Engineer: The target is DnaA N-terminal domain-containing protein, from bacteria.
Target sequence: MPNKTKTASGGKEGALWELQRVLSTEFSKYVLAHPELDVQIPDGAQIVFHMEDNPEFNRWARKVAHSQMAKNQPMIVIKVAGLSPVPPSRLINPQVDLSPAT
Starting nanobody, our first reference, numbered straight along the chain: QVQLAETGGGLVQPGGARTLSCAASESVRSMEAIGWYRQAPGKPRELVAEISSGGDLEYGDSLKGRFTISRDNAANTVNLQMNNLAPEDTALYYCNALVKLEFFSMDYWGQGTQVTVSS

Structure prediction before any mutation:
């Protein structure tokens, strides 16, 4: 059995940061598919997400952004209704070798 | 581009009151959110009070009851009434507006007005 590092006590803030990471990744994918949007985002903008049914995340995200922003840095807010389910893996018949490399 | 101008700052005695006003270059009624933030020296900027487009109010932690935000559509201002002021309320108070654009919303800040409560 491999030794797993025990997770530090999980907190609401840890979950909020994880959601922020997921939203940032999904927005990057969205922008790659919509280059017309990329040209309209101000250079150096702080990106803040707003999820329709998650007021705790929304308050936290704006608070963190405002506490970390430079005085004259623009901030934009991206409103999302939610997240689609994660699609299944695109790997076809993967061959996984679990032997230690030497 | 939205411009915001704060007035009403200054020196006040403990227990005193003060009203801050934020004048906007665009209609305050059309903004997704408009309100007040503050920053004391060495502290992060924090929410004081905000009005959303639906009329919902939000106040920073432990400020409810002492601070009241209101919108004056005729004057096109957003006002912050501050009561029972204490030295910990000393800060630079900023007006902030969140404005919906075609593809996203963007915030705008005023220059800030200093409120100093004597110790």
């Amino acid at each position: 059995m491999p030794n797993k590092t025990k997770t530090a006590s999980g907190g609401k803030e840890g979950a909020l940061w994880e959601l922020q990471r997921v939203l940032s990744t999904e927005f990057s994918k969205y922008v790659l598919a919509h280059p017309e949007l990329d040209v309209q985002i101000p250079d150096g903008a702080q990106i803040v997400f707003h999820m329709e049914d998650n007021p705790e995340f929304n308050r936290w995200a704006r608070k963190v952004a405002h506490s970390q922003m430079a005085k004259n840095q623009p901030m934009i807010v991206i409103k999302v209704a939610g997240l689609s389910p994660v699609p299944p893996s695109r790997l076809i018949n993967p061959q996984v070798d679990l032997s230690p490399a030497t | 581009q939205v411009q915001l101008a704060e007035t009403g700052g200054g020196l006040v005695q403990p227990g005193g009151a003060r009203t801050l006003s934020c004048a906007a270059s665009e209609s305050v009624r059309s903004m997704e959110a408009i309100g007040w933030y503050r920053q004391a020296p060495g502290k992060p900027r924090e929410l004081v009070a905000e009005i959303s487009s639906g009329g919902d109010l939000e106040y920073g932690d432990s400020l409810k009851g002492r601070f009241t935000i209101s919108r004056d559509n005729a004057a096109n201002t957003v006002n912050l009434q501050m009561n029972n002021l204490a030295p910990e309320d000393t800060a630079l108070y900023y007006c902030n507006a969140l404005v919906k654009l075609e593809f996203f919303s963007m915030d705008y800040w005023g220059q800030g007005t200093q409120v100093t409560v004597s110790s």
Structures and binding effects here are all computed from models, and none has been tested in the lab.
Round one concerns Phe104, in the third CDR loop. I'm planning to introduce aspartate in place of Phe104. What happens to binding?

Analyst: Binding is predicted to decrease, by a large margin, so the reference stays as it is. In the reference, the Phe104 ring rests against the target's Gln40, Ile41, Pro42 and Ile76. With Asp104 the model gives no reliable placement at the interface, so no new contacts can be read. The likely reason is that a small, negatively charged side chain is a poor substitute for a greasy ring on a largely nonpolar patch.

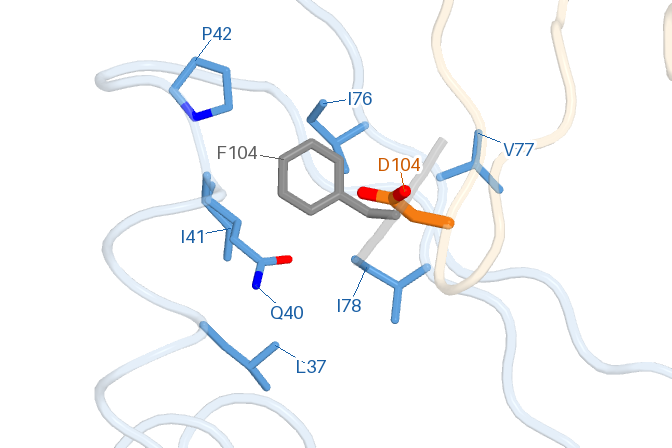
Aspartate in place of Phe104, with the old side chain in gray, the new one in orange and target residues including Leu37, Gln40, Ile41, Pro42 and Ile76 in blue. Throughout, dashed lines are the polar contacts of just the one model drawn; the description keeps to bonds found in a majority of the models.

Engineer: Same position, opposite charge. True or false: arginine in place of Phe104 makes the nanobody a weaker binder of the target.

Analyst: True; it is predicted to become much weaker, and the reference is kept. Arginine is long enough to reach across a surface, but it brings a positive charge to the place where Phe104 covers Ile41, Pro42 and Ile76 of the target. Again the modelled complex is too uncertain to show where the new side chain goes. Since either charge is predicted to do badly here, the simplest inference is that this patch disfavors charge itself.

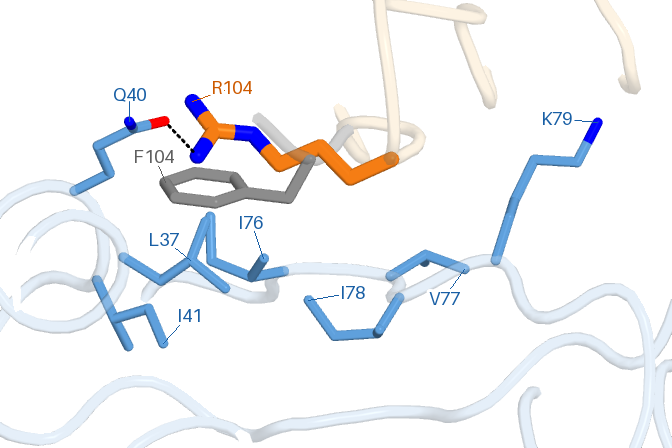
Arginine in place of Phe104, shown with target residues including Leu37, Gln40, Ile41 and Ile76.

Engineer: Next door is Ser105, in the same loop. Would you be so kind as to tell me whether the variant with arginine in place of Ser105 binds the target more tightly or more loosely than the reference does?

Analyst: More loosely, and by a wide margin, according to the prediction. The reference doesn't change. Ser105 contributes through its backbone, which hydrogen-bonds with the backbone of the target's Val77. With Arg105 that pairing can no longer be seen with any confidence. Arginine is far bulkier than serine and carries the same charge as the target's nearby Lys79, so crowding, repulsion or both may be involved.

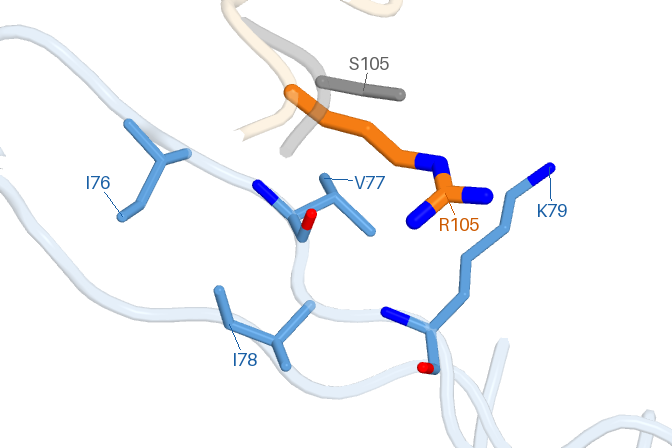
Arginine in place of Ser105, with the variant laid onto the earlier design's pose, near target residues Ile76, Val77, Ile78 and Lys79.

Engineer: Now the second CDR loop. I'm planning to introduce arginine in place of Glu58. What happens to binding?

Analyst: A large drop is predicted, so the mutation is not carried forward. Glu58 lies against the target's Arg59 and forms a salt bridge with it. Arg58 reverses the binder's charge, and the model finds no dependable pose for it. Two positive side chains facing each other would be expected to repel, which is probably the main cost.

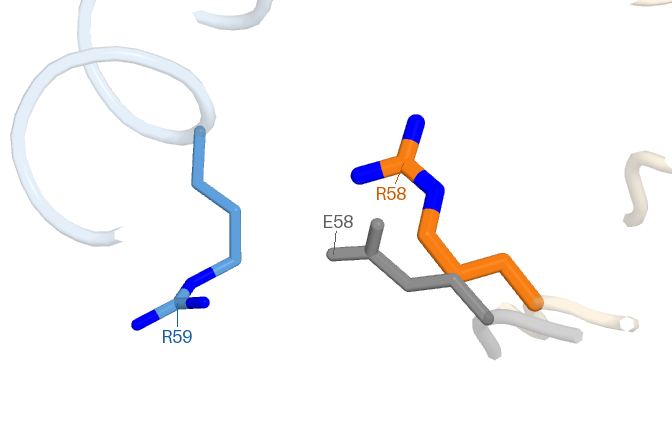
Arginine in place of Glu58, shown with target residue Arg59.

Engineer: Back to the third CDR loop. True or false: phenylalanine in place of Asp107 makes the nanobody a weaker binder of the target.

Analyst: False; it is predicted to become a stronger binder, and this variant becomes the new reference. Asp107 touches the target's Met75, pairs with it backbone to backbone, and adds a side-chain hydrogen bond to the Met75 backbone. Phe107 gives up that last bond but keeps the backbone pairing, and its ring now covers Arg62, His66, Met75 and Val77. Elsewhere, Phe104 picks up Leu37 and Ile78, and Met106 picks up Ile76, while the hydrogen bonds from Tyr37 to His66 and from Asn96 to Arg62 disappear. The wider nonpolar contact plausibly outweighs those losses.

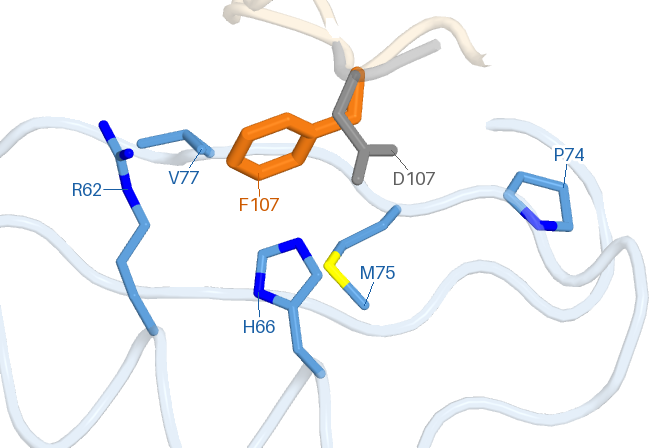
Phenylalanine in place of Asp107, shown with target residues Arg62, His66, Pro74, Met75 and Val77.

Engineer: With Phe107 in the reference, I turn to Phe103. Would you be so kind as to tell me whether arginine in place of Phe103 gives tighter or looser binding than the reference?

Analyst: Looser, the prediction says, though this isn't one of the steepest drops. The reference stands. Phe103 lies over the target's Glu36, Leu37 and Gln40, whereas Arg103 keeps only Leu37. Neighboring Phe104 also loses its contacts with Leu37 and Ile78. A charged, flexible chain probably covers this spot less well than a flat ring does.

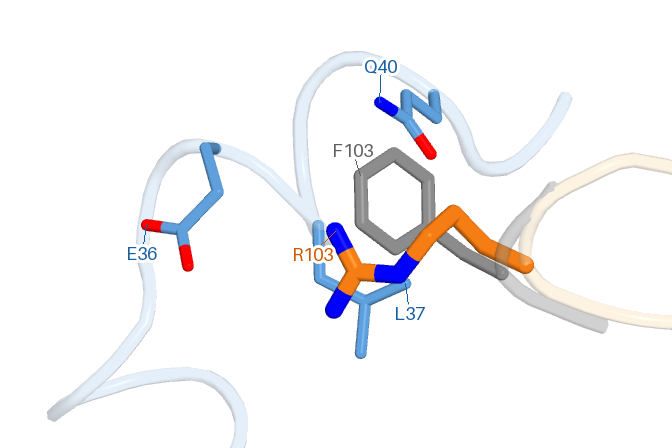
Arginine in place of Phe103, shown with target residues Glu36, Leu37 and Gln40.

Engineer: Perhaps an uncharged polar side chain behaves differently. I'm planning to introduce glutamine in place of Phe103. What happens to binding?

Analyst: Binding is again predicted to decrease, and the reference is retained. Gln103 still touches the target's Leu37 and Gln40 but loses Glu36. Removing the charge therefore doesn't rescue the position. The likely shortfall is the nonpolar surface that the phenylalanine ring supplied.

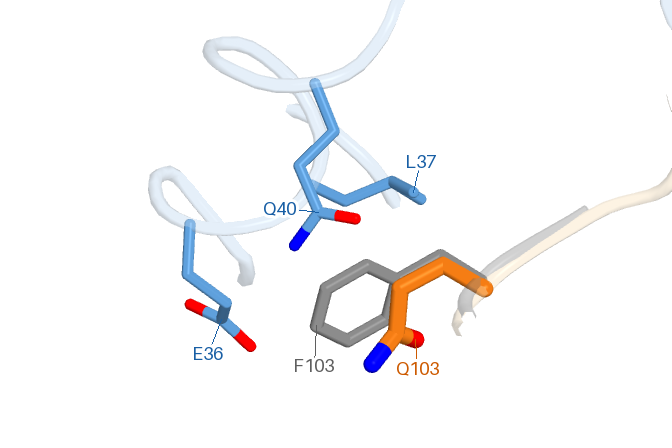
Glutamine in place of Phe103, shown with target residues Glu36, Leu37 and Gln40.

Engineer: Let me return to Glu58. True or false: proline in place of Glu58 makes the nanobody a weaker binder of the target.

Analyst: True; weaker binding is predicted, so Glu58 remains in the reference. Pro58 has no charge to offer the target's Arg59, and it makes no lasting contact with the target at all. Tyr37, in the framework, gains a hydrogen bond to the target's Arg62, but that evidently doesn't make up the difference. Loss of the salt bridge is the plainest explanation.

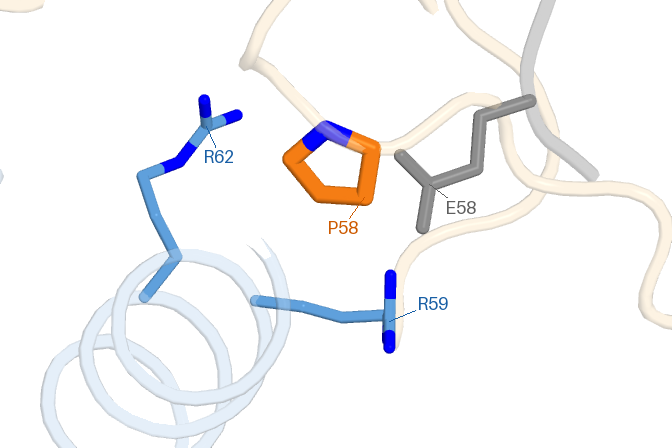
Proline in place of Glu58, with the old binder laid onto the new pose, near target residues Arg59 and Arg62.

Engineer: Phe104 once more, this time with a ring that is more polar. Would you be so kind as to tell me whether histidine in place of Phe104 binds more tightly or more loosely than the reference?

Analyst: Much more loosely, by prediction, and the reference is unchanged. In this reference Phe104 reaches the target's Leu37, Gln40, Ile41, Ile76 and Ile78. His104 is also aromatic, yet the model can't place it convincingly. Being a ring is apparently not enough here; histidine's greater polarity is a reasonable suspect.

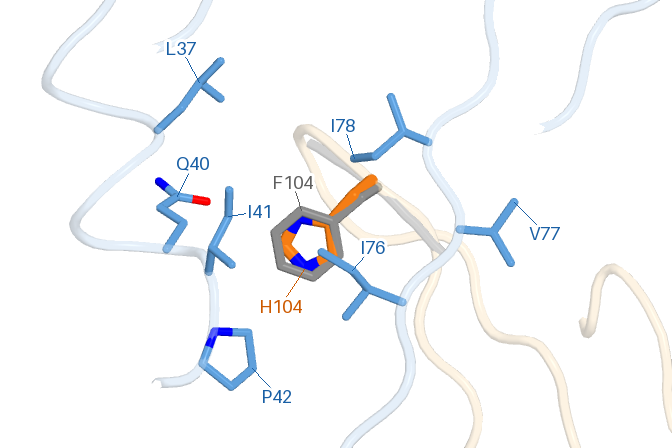
Histidine in place of Phe104, shown with target residues including Leu37, Ile41, Pro42, Ile76 and Ile78.

Engineer: At Ser105, a smaller change. I'm planning to introduce alanine in place of Ser105. What happens to binding?

Analyst: A decrease is predicted, so serine stays. The backbone pairing with the target's Val77 survives, and no other contact is seen to change. The mutation removes only serine's hydroxyl group, and the contacts don't explain why that should matter.

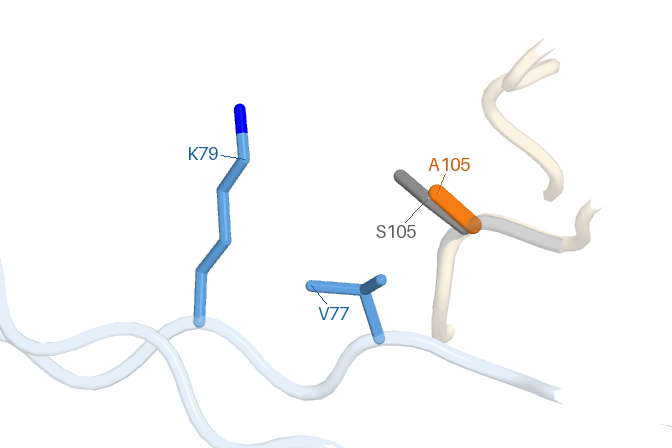
Alanine in place of Ser105, shown with target residues Val77 and Lys79.

Engineer: And a larger, greasy side chain there? True or false: methionine in place of Ser105 makes the nanobody a weaker binder of the target.

Analyst: True; it is predicted to become far weaker, and the reference holds. With Met105, the pairing to the target's Val77 can't be modelled with confidence. Methionine is uncharged, so the trouble at this position can't be put down to arginine's charge alone. Its extra bulk may be part of the problem.

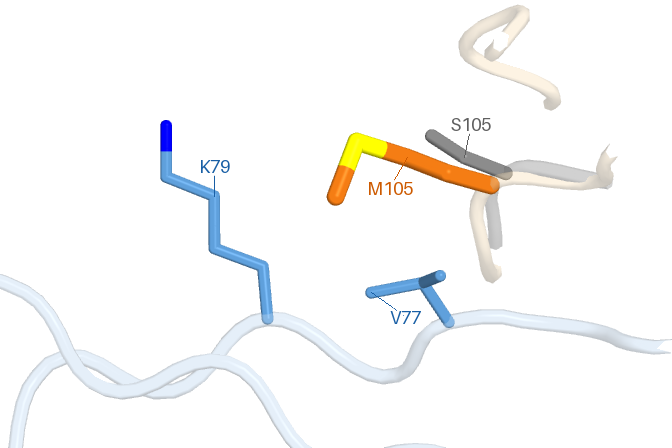
Methionine in place of Ser105, shown with target residues Val77 and Lys79.

Engineer: Phe107 came in earlier. Would you be so kind as to tell me whether leucine in place of Phe107 binds the target more tightly or more loosely than the reference does?

Analyst: Considerably more loosely, if the prediction holds, so Phe107 stays. Its ring spans the target's Arg62, His66, Met75 and Val77, and no trustworthy placement emerges for Leu107. Leucine is nonpolar too, so greasiness alone seems insufficient. The broader aromatic ring is probably what counts.

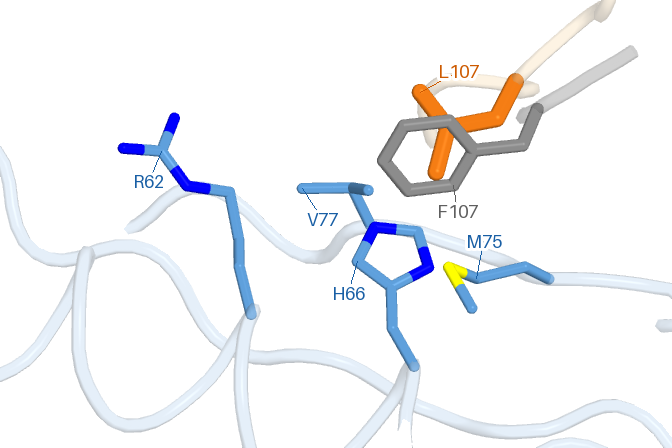
Leucine in place of Phe107, shown with target residues Arg62, His66, Met75 and Val77.

Engineer: Now Asn96, near the start of the third CDR loop. I'm planning to introduce serine in place of Asn96. What happens to binding?

Analyst: Binding is predicted to increase, and this variant becomes the new reference, with Phe107 still in place. The reason is less clear than the result. Asn96 had already lost its hydrogen bond to the target's Arg62 when Phe107 arrived, and Ser96 doesn't touch the target steadily either. The one visible gain is a hydrogen bond from the binder's Tyr37 to Arg62. That same bond appeared with Pro58, where binding was predicted to weaken, so it can't be the whole story.

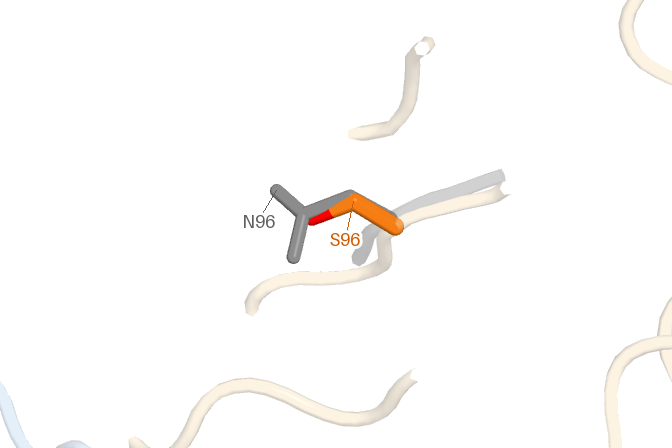
Serine in place of Asn96, where no target residue is close enough to be drawn.

Engineer: With Ser96 and Phe107 both in the reference, true or false: serine in place of Phe107 makes the nanobody a weaker binder of the target.

Analyst: True; it is predicted to be much weaker, and the reference remains. Ser107 keeps the backbone pairing with the target's Met75 and adds a side-chain hydrogen bond to that residue's backbone. What it gives up is contact with Arg62, His66 and Val77. The extra hydrogen bond probably can't repay the loss of so much ring surface.

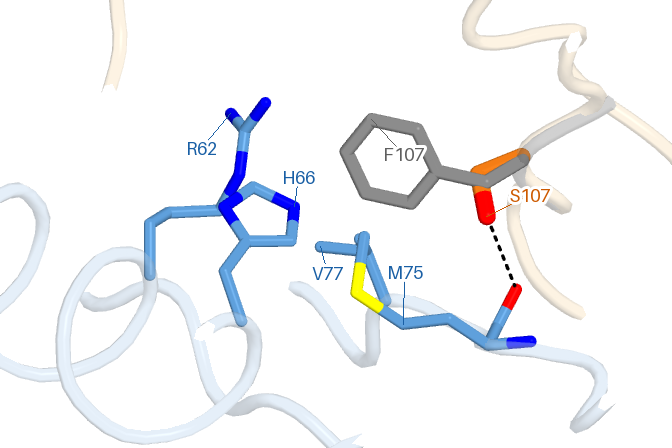
Serine in place of Phe107, shown with target residues Arg62, His66, Met75 and Val77.

Engineer: Over to the first CDR loop. Would you be so kind as to tell me whether leucine in place of Glu32 gives tighter or looser binding than the reference?

Analyst: Looser binding is expected from the model, so Glu32 is kept. It forms a salt bridge with the target's Lys79, and Leu32 finds no stable partner. The binder's Arg45 gains contact with Met69, while Phe104 loses Leu37. The missing opposite charge is the likeliest cost.

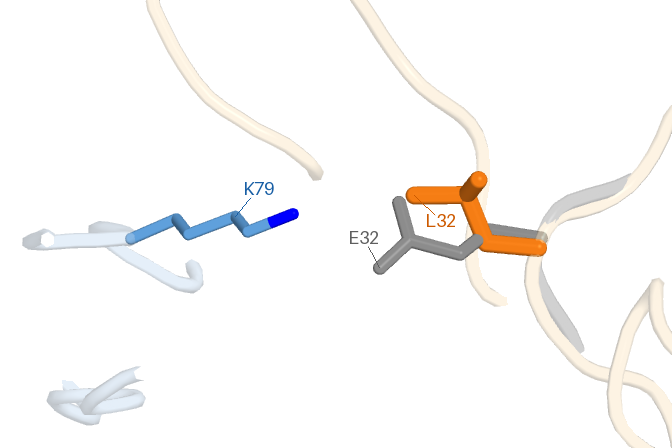
Leucine in place of Glu32, shown with target residue Lys79.

Engineer: Leu98 is in the third CDR loop. I'm planning to introduce threonine in place of Leu98. What happens to binding?

Analyst: It is predicted to fall steeply, leaving the reference as it was. Leu98 sits against the target's Val77, one nonpolar side chain on another. The model offers no secure position for Thr98. Threonine is smaller and more polar, so it probably fills that contact poorly.

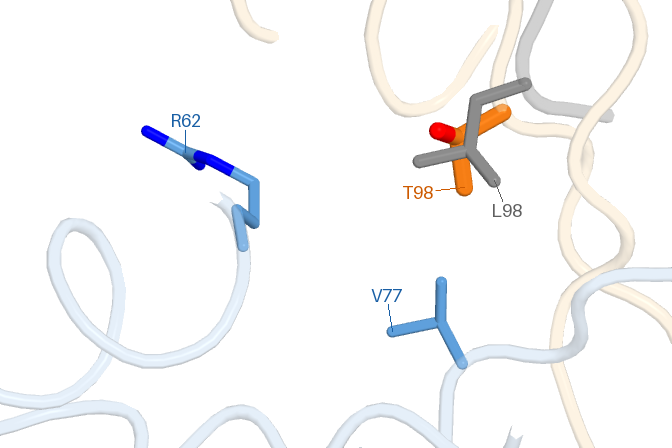
Threonine in place of Leu98, shown with target residues Arg62 and Val77.

Engineer: One more question about Ser105. True or false: tyrosine in place of Ser105 makes the nanobody a weaker binder of the target.

Analyst: True; weaker binding is predicted, and the reference keeps its serine. Tyr105 retains the backbone pairing with the target's Val77 and even gains contact with Lys79. That added contact evidently doesn't pay for itself, and nothing in the modelled contacts says why.

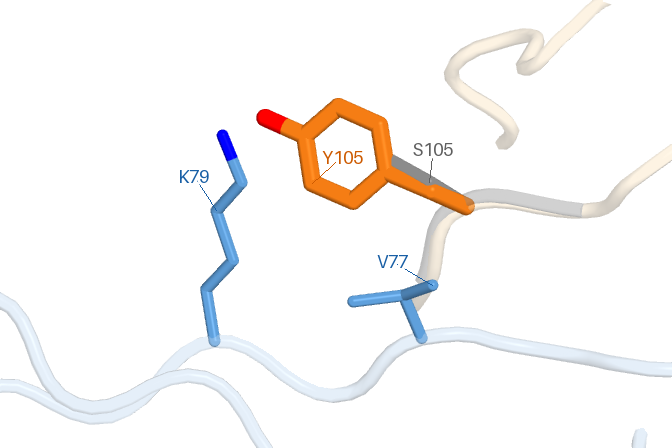
Tyrosine in place of Ser105, shown with target residues Val77 and Lys79.

Engineer: Which design stands as the overall best?

Analyst: The one carrying phenylalanine in place of Asp107 and serine in place of Asn96. It is predicted to bind far better than the starting nanobody, with moderate confidence in the modelled interface.
Final sequence: QVQLAETGGGLVQPGGARTLSCAASESVRSMEAIGWYRQAPGKPRELVAEISSGGDLEYGDSLKGRFTISRDNAANTVNLQMNNLAPEDTALYYCSALVKLEFFSMFYWGQGTQVTVSS

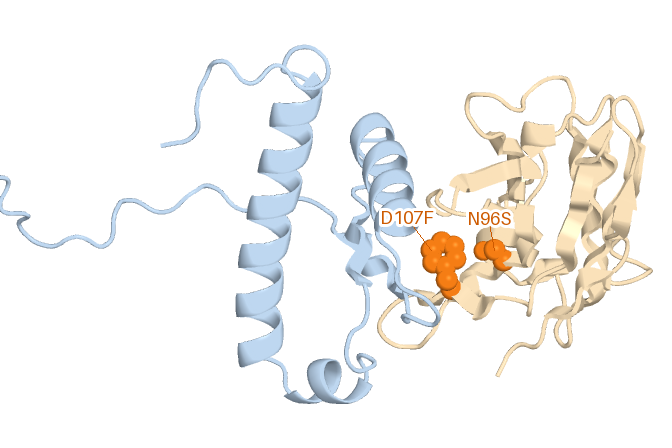
The whole final complex, with the target in pale blue, the binder in pale orange and the side chains that differ from the start as orange spheres.

Engineer: What does this target want from a binder?

Analyst: The predictions favor a greasy third CDR loop flanked by acidic side chains. Position 104 needs phenylalanine against the target's Leu37, Ile41 and Ile76; aspartate, arginine and histidine all do badly. Position 103 also favors phenylalanine over arginine or glutamine. At 107, phenylalanine beats aspartate, leucine and serine, which points to a broad aromatic ring over His66, Met75 and Val77. At 98, leucine suits Val77 better than threonine.

Position 105 is best left as serine. Its backbone pairs with Val77, but alanine and tyrosine keep that pairing and still lose ground, so the pairing alone isn't enough. Serine at 96 helps for reasons that remain unclear.

Around the loop, the target offers positive charges. Glutamate at 58 answers Arg59, and glutamate at 32 answers Lys79. Avoid losing either, and above all avoid placing a positive charge opposite Arg59. Glu50 appears to play a similar role with Arg62, though no mutation tests it.